The target is cytochrome c.

Target sequence: MLAIAVALSLGAGGRTPAAPSPRDRALLERGRMLVAYGSCNDCHTPGWRESDAFPAARWMTGTAIGFRGPWGTIYPTNVRLRFQQSTESDWLHEIATRAGHPPMKWTDLRALGLDDRRAIYRFIRSLGPAGAPAPRDVPPGREPATPYYDVNPQPAG

Starting binder, a minibinder: MKPYPVTVDIAADGSATITAQLDEDTGATMSLRIPAAAVPDFLPRSLRGDGRTRTARRHTLELDLPDDPDEAARGFFVALEAELRRLDR

This is the structural model for those sequences.
Amino acid sequence: MLAIAVALSLGAGGRTPAAPSPRDRALLERGRMLVAYGSCNDCHTPGWRESDAFPAARWMTGTAIGFRGPWGTIYPTNVRLRFQQSTESDWLHEIATRAGHPPMKWTDLRALGLDDRRAIYRFIRSLGPAGAPAPRDVPPGREPATPYYDVNPQPAG
Amino acid sequence: MKPYPVTVDIAADGSATITAQLDEDTGATMSLRIPAAAVPDFLPRSLRGDGRTRTARRHTLELDLPDDPDEAARGFFVALEAELRRLDR
């Protein structure tokens, strides 16, 4: 009675992470397009409009120029750093629940399908961290130490 | 797209305000306010001077922005940033 053992060669050679699948690459490119087309860079990327080919490595680092309204002064956050400290699930939850203030329109993000919301997170996360944190929000009635925009301020009298 | 006049007012205390009227019918304006300590980092020398005299100054710029006031407001801070960087060259 002879048992023939067929040795199965299991490939355990690769030490590097697998390259992104075609689906993963498509999702990243979708995220890149959504960030560029969705005007995220207008506020979150200093110098965005200086060049037709502004490099993605410099995208979404936030600004130290505030936006002042009745809610106080808010800043375009450094999303590159925020996404290092939060998960995709945290991002999806934030989109679903956050009221926010102008000019950041969270309702525009809620209009996206779930895969598009994921694509935004994965694209920005893939860029890695860059820049410094944006300043903290300033409450109403306190003067910011940074430059800031007043968008059609209500007449104070 | 049309040209919008933009005023740059530099106060005697060294602070600055940059203002545009975006809608003549409603009087809507948009302004960037810059505290004195931030002016050296945000304004080109051609607008702020060398900082040796504390005199009020006013400059006028033009920005090409969309005709629609809401679109112009969205474009203002981006277009202004680009123009200030251009002048800093």

The structures here were predicted, and the binding outcomes were computed from them; nothing was measured in a laboratory.

The Thr29→Ser and Ala38→His pair was worth a look, because it was predicted to improve binding to the target. Residue 29 lies in the binder's third strand, where threonine had only brushed the target's Asp150, Val151 and Asn152; serine lightly touched Asn152 and Gln154. Residue 38 is in the first helix. Alanine had rested on the target's Pro147, and histidine kept that contact while its side chain added a hydrogen bond to the backbone of Ala145. That extra polar reach may have helped, though the two replacements were not separated. Both carried forward into the current lead.

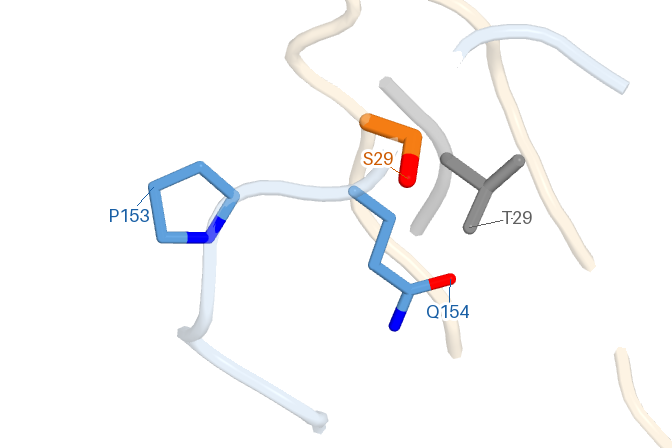
Close-up of Thr29→Ser, with the old side chain gray, the new one orange and the target's Pro153 and Gln154 blue. Throughout, dashed lines are the polar contacts of just the one model drawn; the text follows the consensus of the predictions, so the two can differ.

Third strand, Leu32→Val with Arg33→Lys in the binder — together predicted to weaken binding to the target greatly. Leu32 had packed against the target's Tyr148 and Tyr149, and the shorter valine kept only Tyr149. Lys33 held the backbone hydrogen bond and the packing on Tyr148, and even gained a salt bridge with the target's Asp150. The smaller side chain at 32 possibly cost useful contact, but the listed changes hardly account for so large a drop. The current lead stayed as it was.

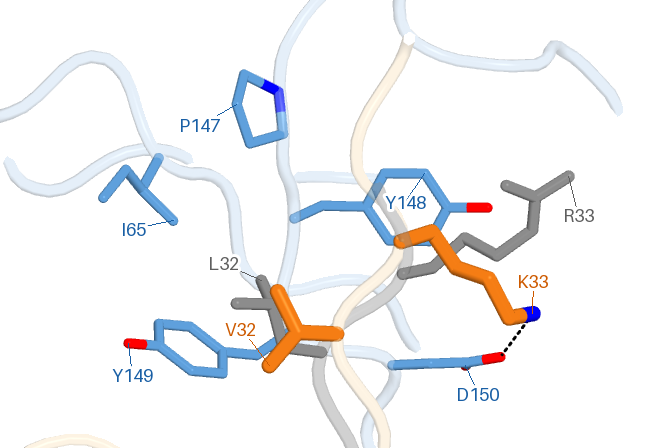
Close-up of Arg33→Lys and Leu32→Val beside the target's Ile65, Pro147, Tyr148, Tyr149 and Asp150.

The Ser31→Val, Ala82→Tyr mutant bound the target about equally, by prediction. Val31, in the third strand, preserved the backbone hydrogen bond with the target's Asp150 and also packed against that residue. In the second helix, Ala82 had just grazed the target's Arg49, while the larger tyrosine lay against it. Elsewhere, the binder's Phe77 gave up its contacts with the target's Asp42 and Cys43, so gains and losses may have offset each other. The current lead was kept, without these replacements.

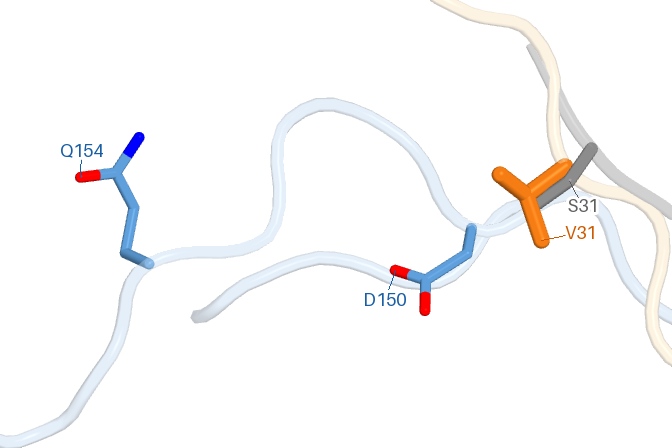
Close-up of Ser31→Val beside the target's Asp150 and Gln154.

The Met30→Ser and Arg33→Glu pair, both in the third strand, was worth a look, because it was predicted to impair binding to the target severely. Met30 had lightly touched the target's Asp150, and Arg33 had paired backbones with Tyr148 and packed on it. For the mutant, the prediction settled on no reliable placement, so no new contacts can be read. One likely problem is charge: glutamate would bring a negative group near the target's Asp150, which is also negative. The current lead was unchanged.

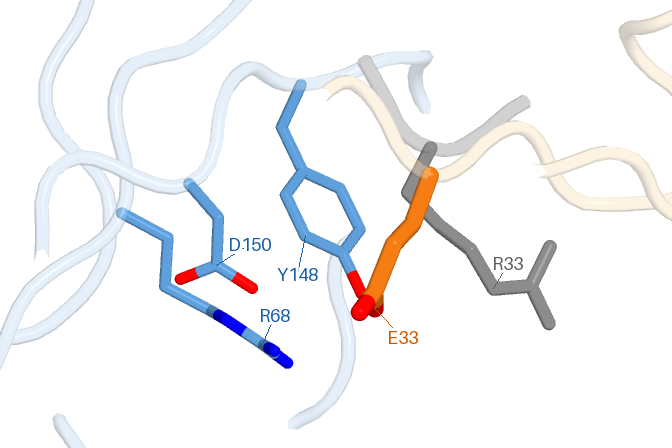
Close-up of Arg33→Glu, laid onto the earlier design's pose, with the target's Arg68, Tyr148 and Asp150.

Third strand and second helix, Leu32→Arg with Leu80→Glu in the binder — predicted to weaken binding to the target by a wide margin. Leu32 had covered the target's Tyr148 and Tyr149; Leu80 had only a slight touch on Tyr149. Both replacements put charge where there had been a greasy side chain, which probably suits neighboring aromatic rings less well. The mutant's position on the target could not be predicted with confidence, and the pair leaves open which replacement mattered more. Neither was carried forward.

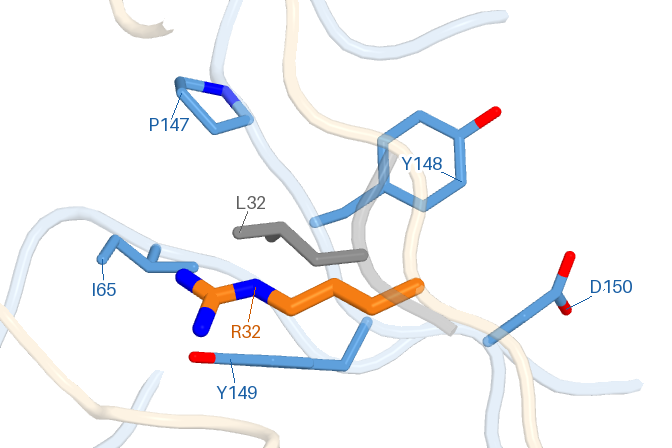
Close-up of Leu32→Arg, laid onto the earlier design's pose, with the target's Ile65, Pro147, Tyr148, Tyr149 and Asp150.

The Leu32→Arg, Glu81→Trp mutant bound the target far worse, by prediction. Leu32 again started from its packing on Tyr148 and Tyr149. Glu81, in the second helix, had only light contact with the target's Pro46 and Gly47, and tryptophan is much bulkier. The modelled complex was too uncertain to show what either new side chain did. Charge at 32 may have been a burden, but the bulky partner could have contributed too. The current lead remained in place.

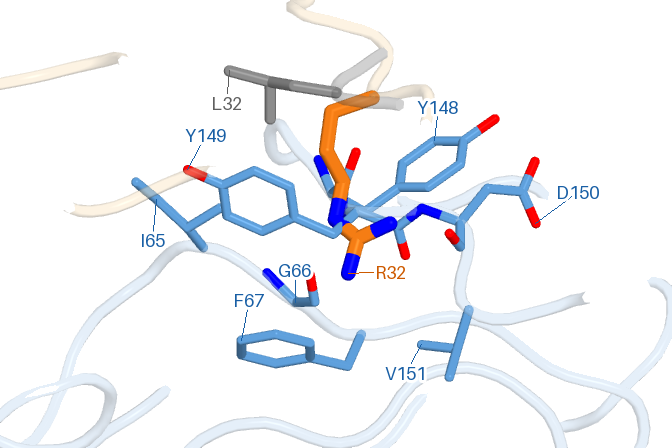
Close-up of Leu32→Arg, laid onto the earlier design's pose, with the target's Ile65, Gly66, Phe67, Tyr148, Tyr149, Asp150 and Val151.

The Gln21→Asp and Ser29→Val pair was worth a look, because it was predicted to impair binding to the target. Residue 21, in the second strand, had no steady contact with the target before or after. In the third strand, Ser29's light touch on the target's Asn152 and Gln154 disappeared with valine. Losing a polar group beside those polar residues may have hurt, although the contact was thin to begin with. The current lead kept Gln21 and Ser29.

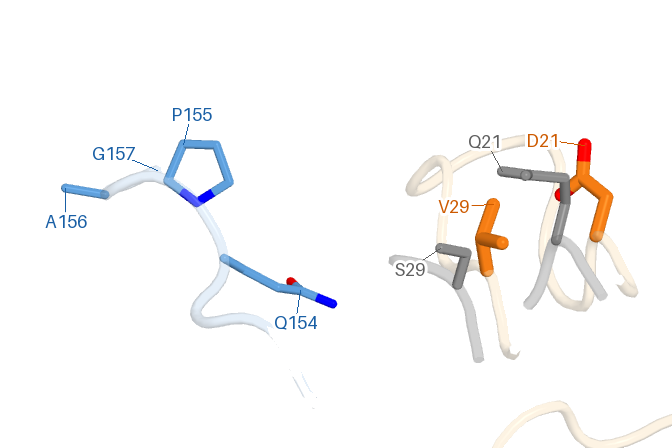
Close-up of Ser29→Val and Gln21→Asp with the target's Gln154, Pro155, Ala156 and Gly157.

Third strand and a loop, Arg33→Ile with Thr53→Asp in the binder — predicted to strengthen binding to the target. Ile33 retained both the backbone hydrogen bond with the target's Tyr148 and the packing on its side chain. Loop residue 53 touched nothing steadily in either version. An uncharged, greasy side chain may simply suit Tyr148 better than arginine did, but the contact list itself barely changed. Both replacements joined the current lead.

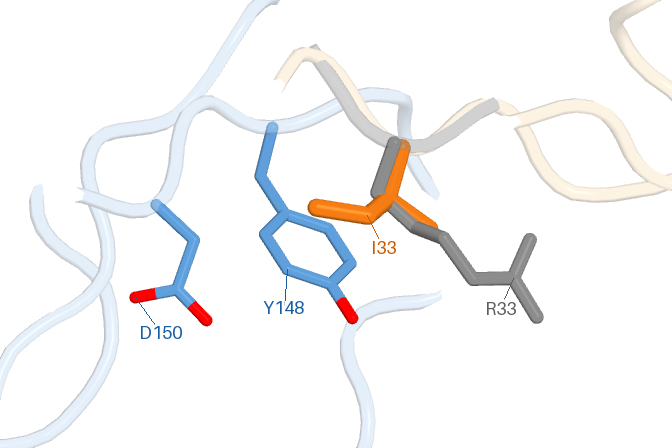
Close-up of Arg33→Ile beside the target's Tyr148 and Asp150.

The Phe77→Pro, Glu81→Gln mutant bound the target better, by prediction. Both positions are in the second helix. Phe77 had packed on the target's Cys43, Phe67 and Tyr149, with a backbone hydrogen bond to Tyr149; proline kept only the packing on Phe67 and Tyr149. Glu81's side chain had bonded to the backbone of Gly47, whereas Gln81 hydrogen-bonded to Tyr149. Contacts from the binder's Ile34, Val78 and Arg85 to Pro147, Arg49 and Glu50 also went. With more contacts lost than gained, the list does not explain the improvement. Both replacements entered the current lead.

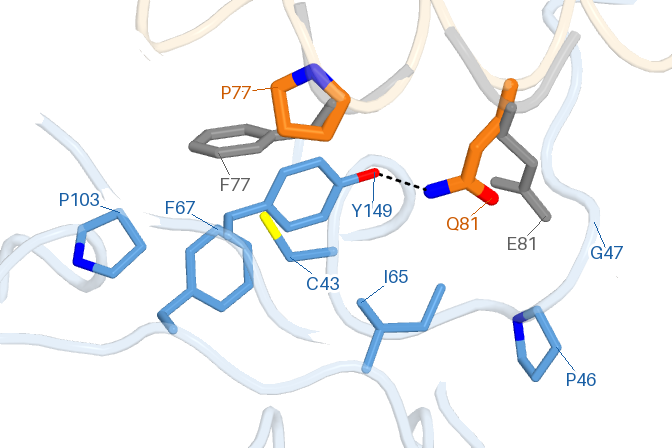
Close-up of Phe77→Pro and Glu81→Gln with the target's Cys43, Pro46, Gly47, Ile65, Phe67, Pro103 and Tyr149.

The Ala28→Leu and Phe42→Glu pair was worth a look, because it was not expected to move binding to the target. Leu28, in the third strand, added a faint touch on Val151 to those on Asn152 and Pro153. In the first helix, Phe42 had packed on the target's Ile65 and Pro147, and glutamate kept only Pro147. The binder's His38 gained Thr146 while Met30 lost Val151. These small shifts may have balanced out. The current lead retained Ala28 and Phe42.

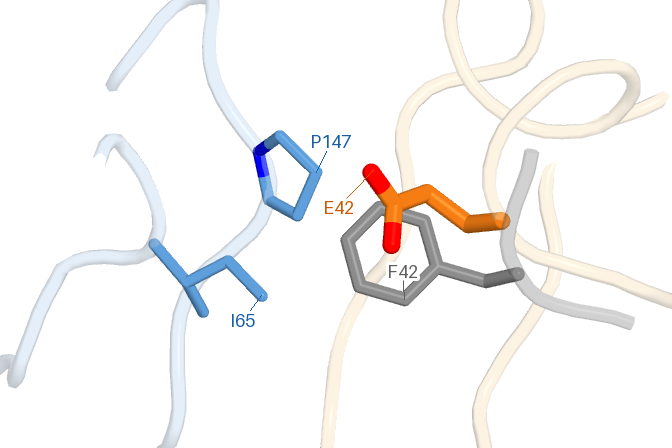
Close-up of Phe42→Glu beside the target's Ile65 and Pro147.

Third strand and second helix, Ile33→Arg with Val78→Ile in the binder — predicted to weaken binding to the target. Arg33 kept the backbone hydrogen bond and the packing on Tyr148. Val78 had packed on the target's Asp42 and Trp48; isoleucine kept Asp42 but exchanged Trp48 for Arg49. Restoring a charge at 33 may have been unhelpful, as may losing the tryptophan contact, and the pair cannot tell them apart. The current lead stood.

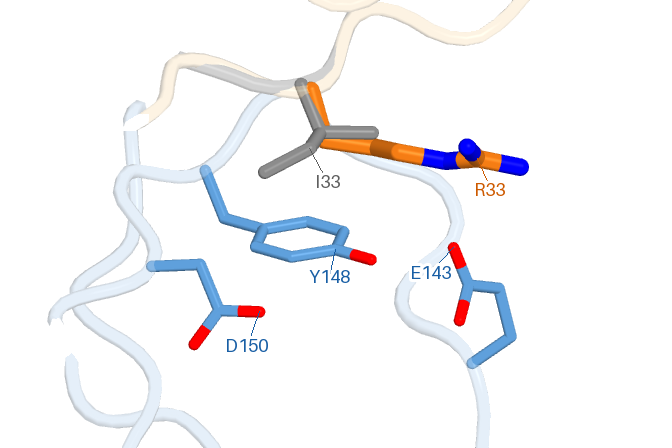
Close-up of Ile33→Arg with the target's Glu143, Tyr148 and Asp150.

The Leu32→Lys, Pro77→Leu mutant bound the target far worse, by prediction. Leu32 had rested on Tyr148 and Tyr149, and Pro77 on Phe67 and Tyr149. No dependable pose emerged, so the fate of those contacts is unknown. Lysine's charge probably fits poorly against the two tyrosines, but the change at 77 may share the blame. Both were left out of the current lead.

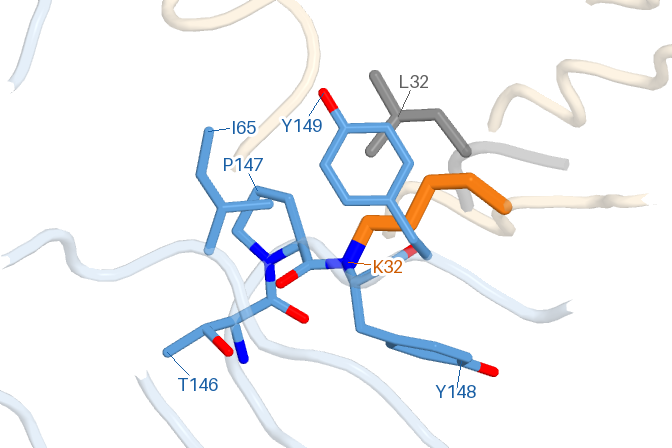
Close-up of Leu32→Lys, laid onto the earlier design's pose, with the target's Ile65, Thr146, Pro147, Tyr148 and Tyr149.

The Ser29→Ile and Leu32→Tyr pair, in the third strand, was worth a look, because it was predicted to impair binding to the target severely. In the current lead, Ser29 shared a backbone hydrogen bond with the target's Asn152, and Leu32 packed on Tyr148 and Tyr149. The mutant's placement was too uncertain to interpret. Tyrosine is larger than leucine and may not have fitted the same space. The current lead did not change.

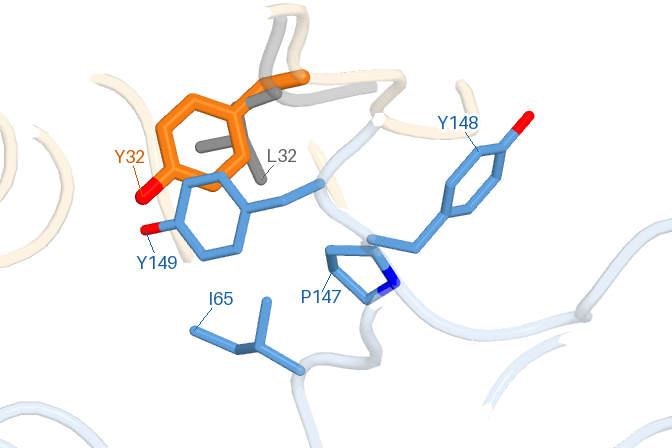
Close-up of Leu32→Tyr, laid onto the earlier design's pose, with the target's Ile65, Pro147, Tyr148 and Tyr149.

Third strand, Met30→Tyr with Leu32→Ile in the binder — predicted to weaken binding to the target. Tyr30 kept Met30's packing on Tyr149 and Val151 and added Asp150. Ile32 held Tyr149 but lost Tyr148, while the binder's Ile34 regained Pro147. Isoleucine is as greasy as leucine but differently shaped, which might explain the lost tyrosine contact. The current lead kept Met30 and Leu32.

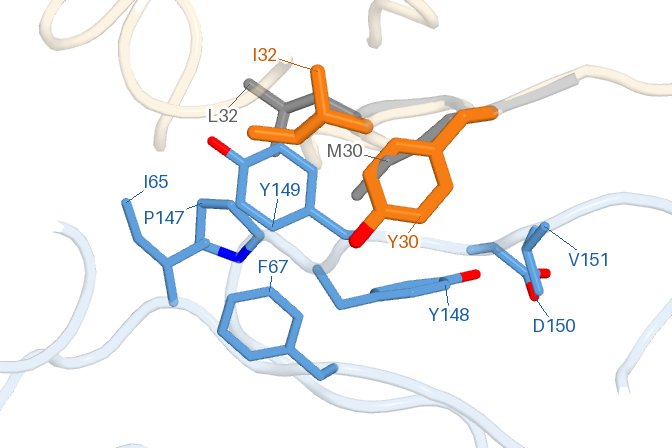
Close-up of Met30→Tyr and Leu32→Ile with the target's Ile65, Phe67, Pro147, Tyr148, Tyr149, Asp150 and Val151.

The Gly27→Arg, Leu32→His mutant bound the target far worse, by prediction. Both residues are in the third strand. Gly27's slight touch on the target's Asn152 gave way to equally slight ones from arginine on Pro153 and Pro155. His32 kept Tyr149 but not Tyr148. The binder also shifted on the target, and His38 lost its bond to Ala145. The more polar histidine may have packed less well, though the bulky arginine is another candidate. Neither replacement was adopted.

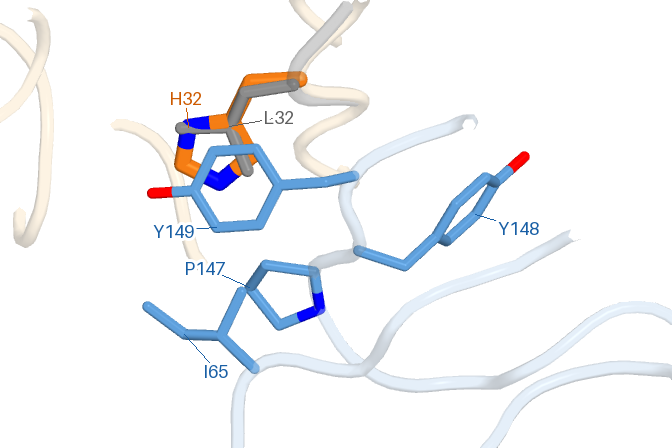
Close-up of Leu32→His with the target's Ile65, Pro147, Tyr148 and Tyr149.

The Gly27→Ala and Leu32→Gln pair was worth a look, because it was predicted to impair binding to the target. Ala27 touched Asn152 as lightly as glycine had. Gln32 held on to Tyr149 and lost Tyr148, while the binder's Val78 and Arg85 gained Arg49 and Glu50. Glutamine's polar end probably made a weaker partner for the tyrosines than leucine. The current lead was retained.

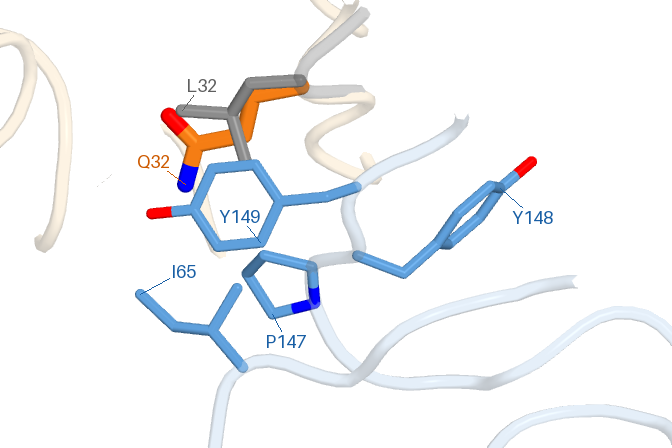
Close-up of Leu32→Gln with the target's Ile65, Pro147, Tyr148 and Tyr149.

Third strand and second helix, Ser31→Ile with Pro77→Val in the binder — predicted to weaken binding to the target greatly. Ile31 kept its backbone hydrogen bond with Asp150, and Val77 still packed on Phe67 and Tyr149. Yet the binder's pose moved, and hydrogen bonds from Ser29, His38 and Gln81 to the target's Asn152, Ala145 and Tyr149 were lost. The added bulk at 31 may have played a part, but the pair does not show which replacement caused the shift. The current lead stayed unchanged.

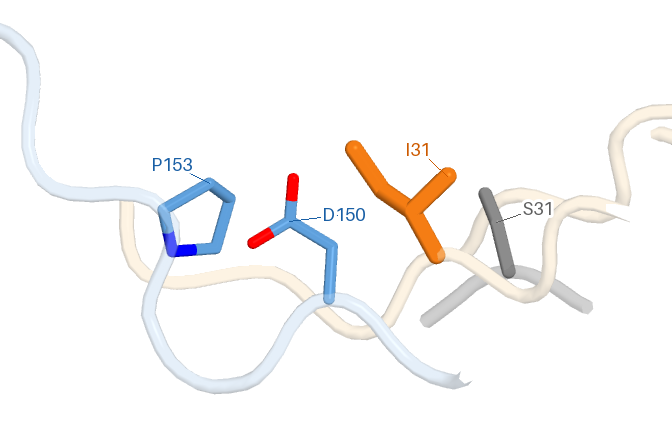
Close-up of Ser31→Ile beside the target's Asp150 and Pro153.

The overall best was therefore the mutant that brought in Phe77→Pro and Glu81→Gln on top of Thr29→Ser, Ala38→His, Arg33→Ile and Thr53→Asp. It was predicted to bind far better than the starting design.

Final binder: MKPYPVTVDIAADGSATITAQLDEDTGASMSLIIPAAHVPDFLPRSLRGDGRDRTARRHTLELDLPDDPDEAARGFPVALQAELRRLDR

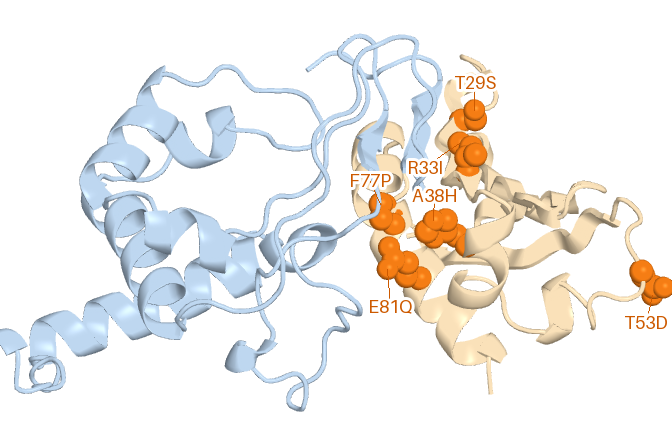
The whole final complex, with the target pale blue, the binder pale orange and the side chains that differ from the start shown as orange spheres.

What this target wants, as far as the predictions show, is a binder strand laid along its own Tyr148 to Asn152, with helices covering the sides. Leu32 is the clearest position to protect: every mutant that changed it was predicted to be worse, whether the newcomer was smaller, charged, polar, aromatic or just differently branched. Each had a partner replacement, so the case is strong but not isolated. At 33, the predictions favor a greasy isoleucine against Tyr148 over arginine, and glutamate near Asp150 looks risky. At 29, they favor small, polar serine over valine or isoleucine, again judged only in pairs. Position 31 depends on its backbone bond to Asp150; valine appeared tolerable, while isoleucine came with a large predicted loss.

On the helices, histidine at 38 reaches Ala145 while resting on Pro147, and glutamine at 81 reaches Tyr149. Proline at 77 is favored in its present setting, since both mutants that replaced it fared much worse, though each carried a second change. Phe42 packs on Ile65 and Pro147, yet the pair containing glutamate there came out even, so this position seems more forgiving. Arg74 sits near the target's Lys105, and Arg85 and Arg89 near its Arg49. No trial tested these, but like charges repel, so adding more positive charge there is best avoided.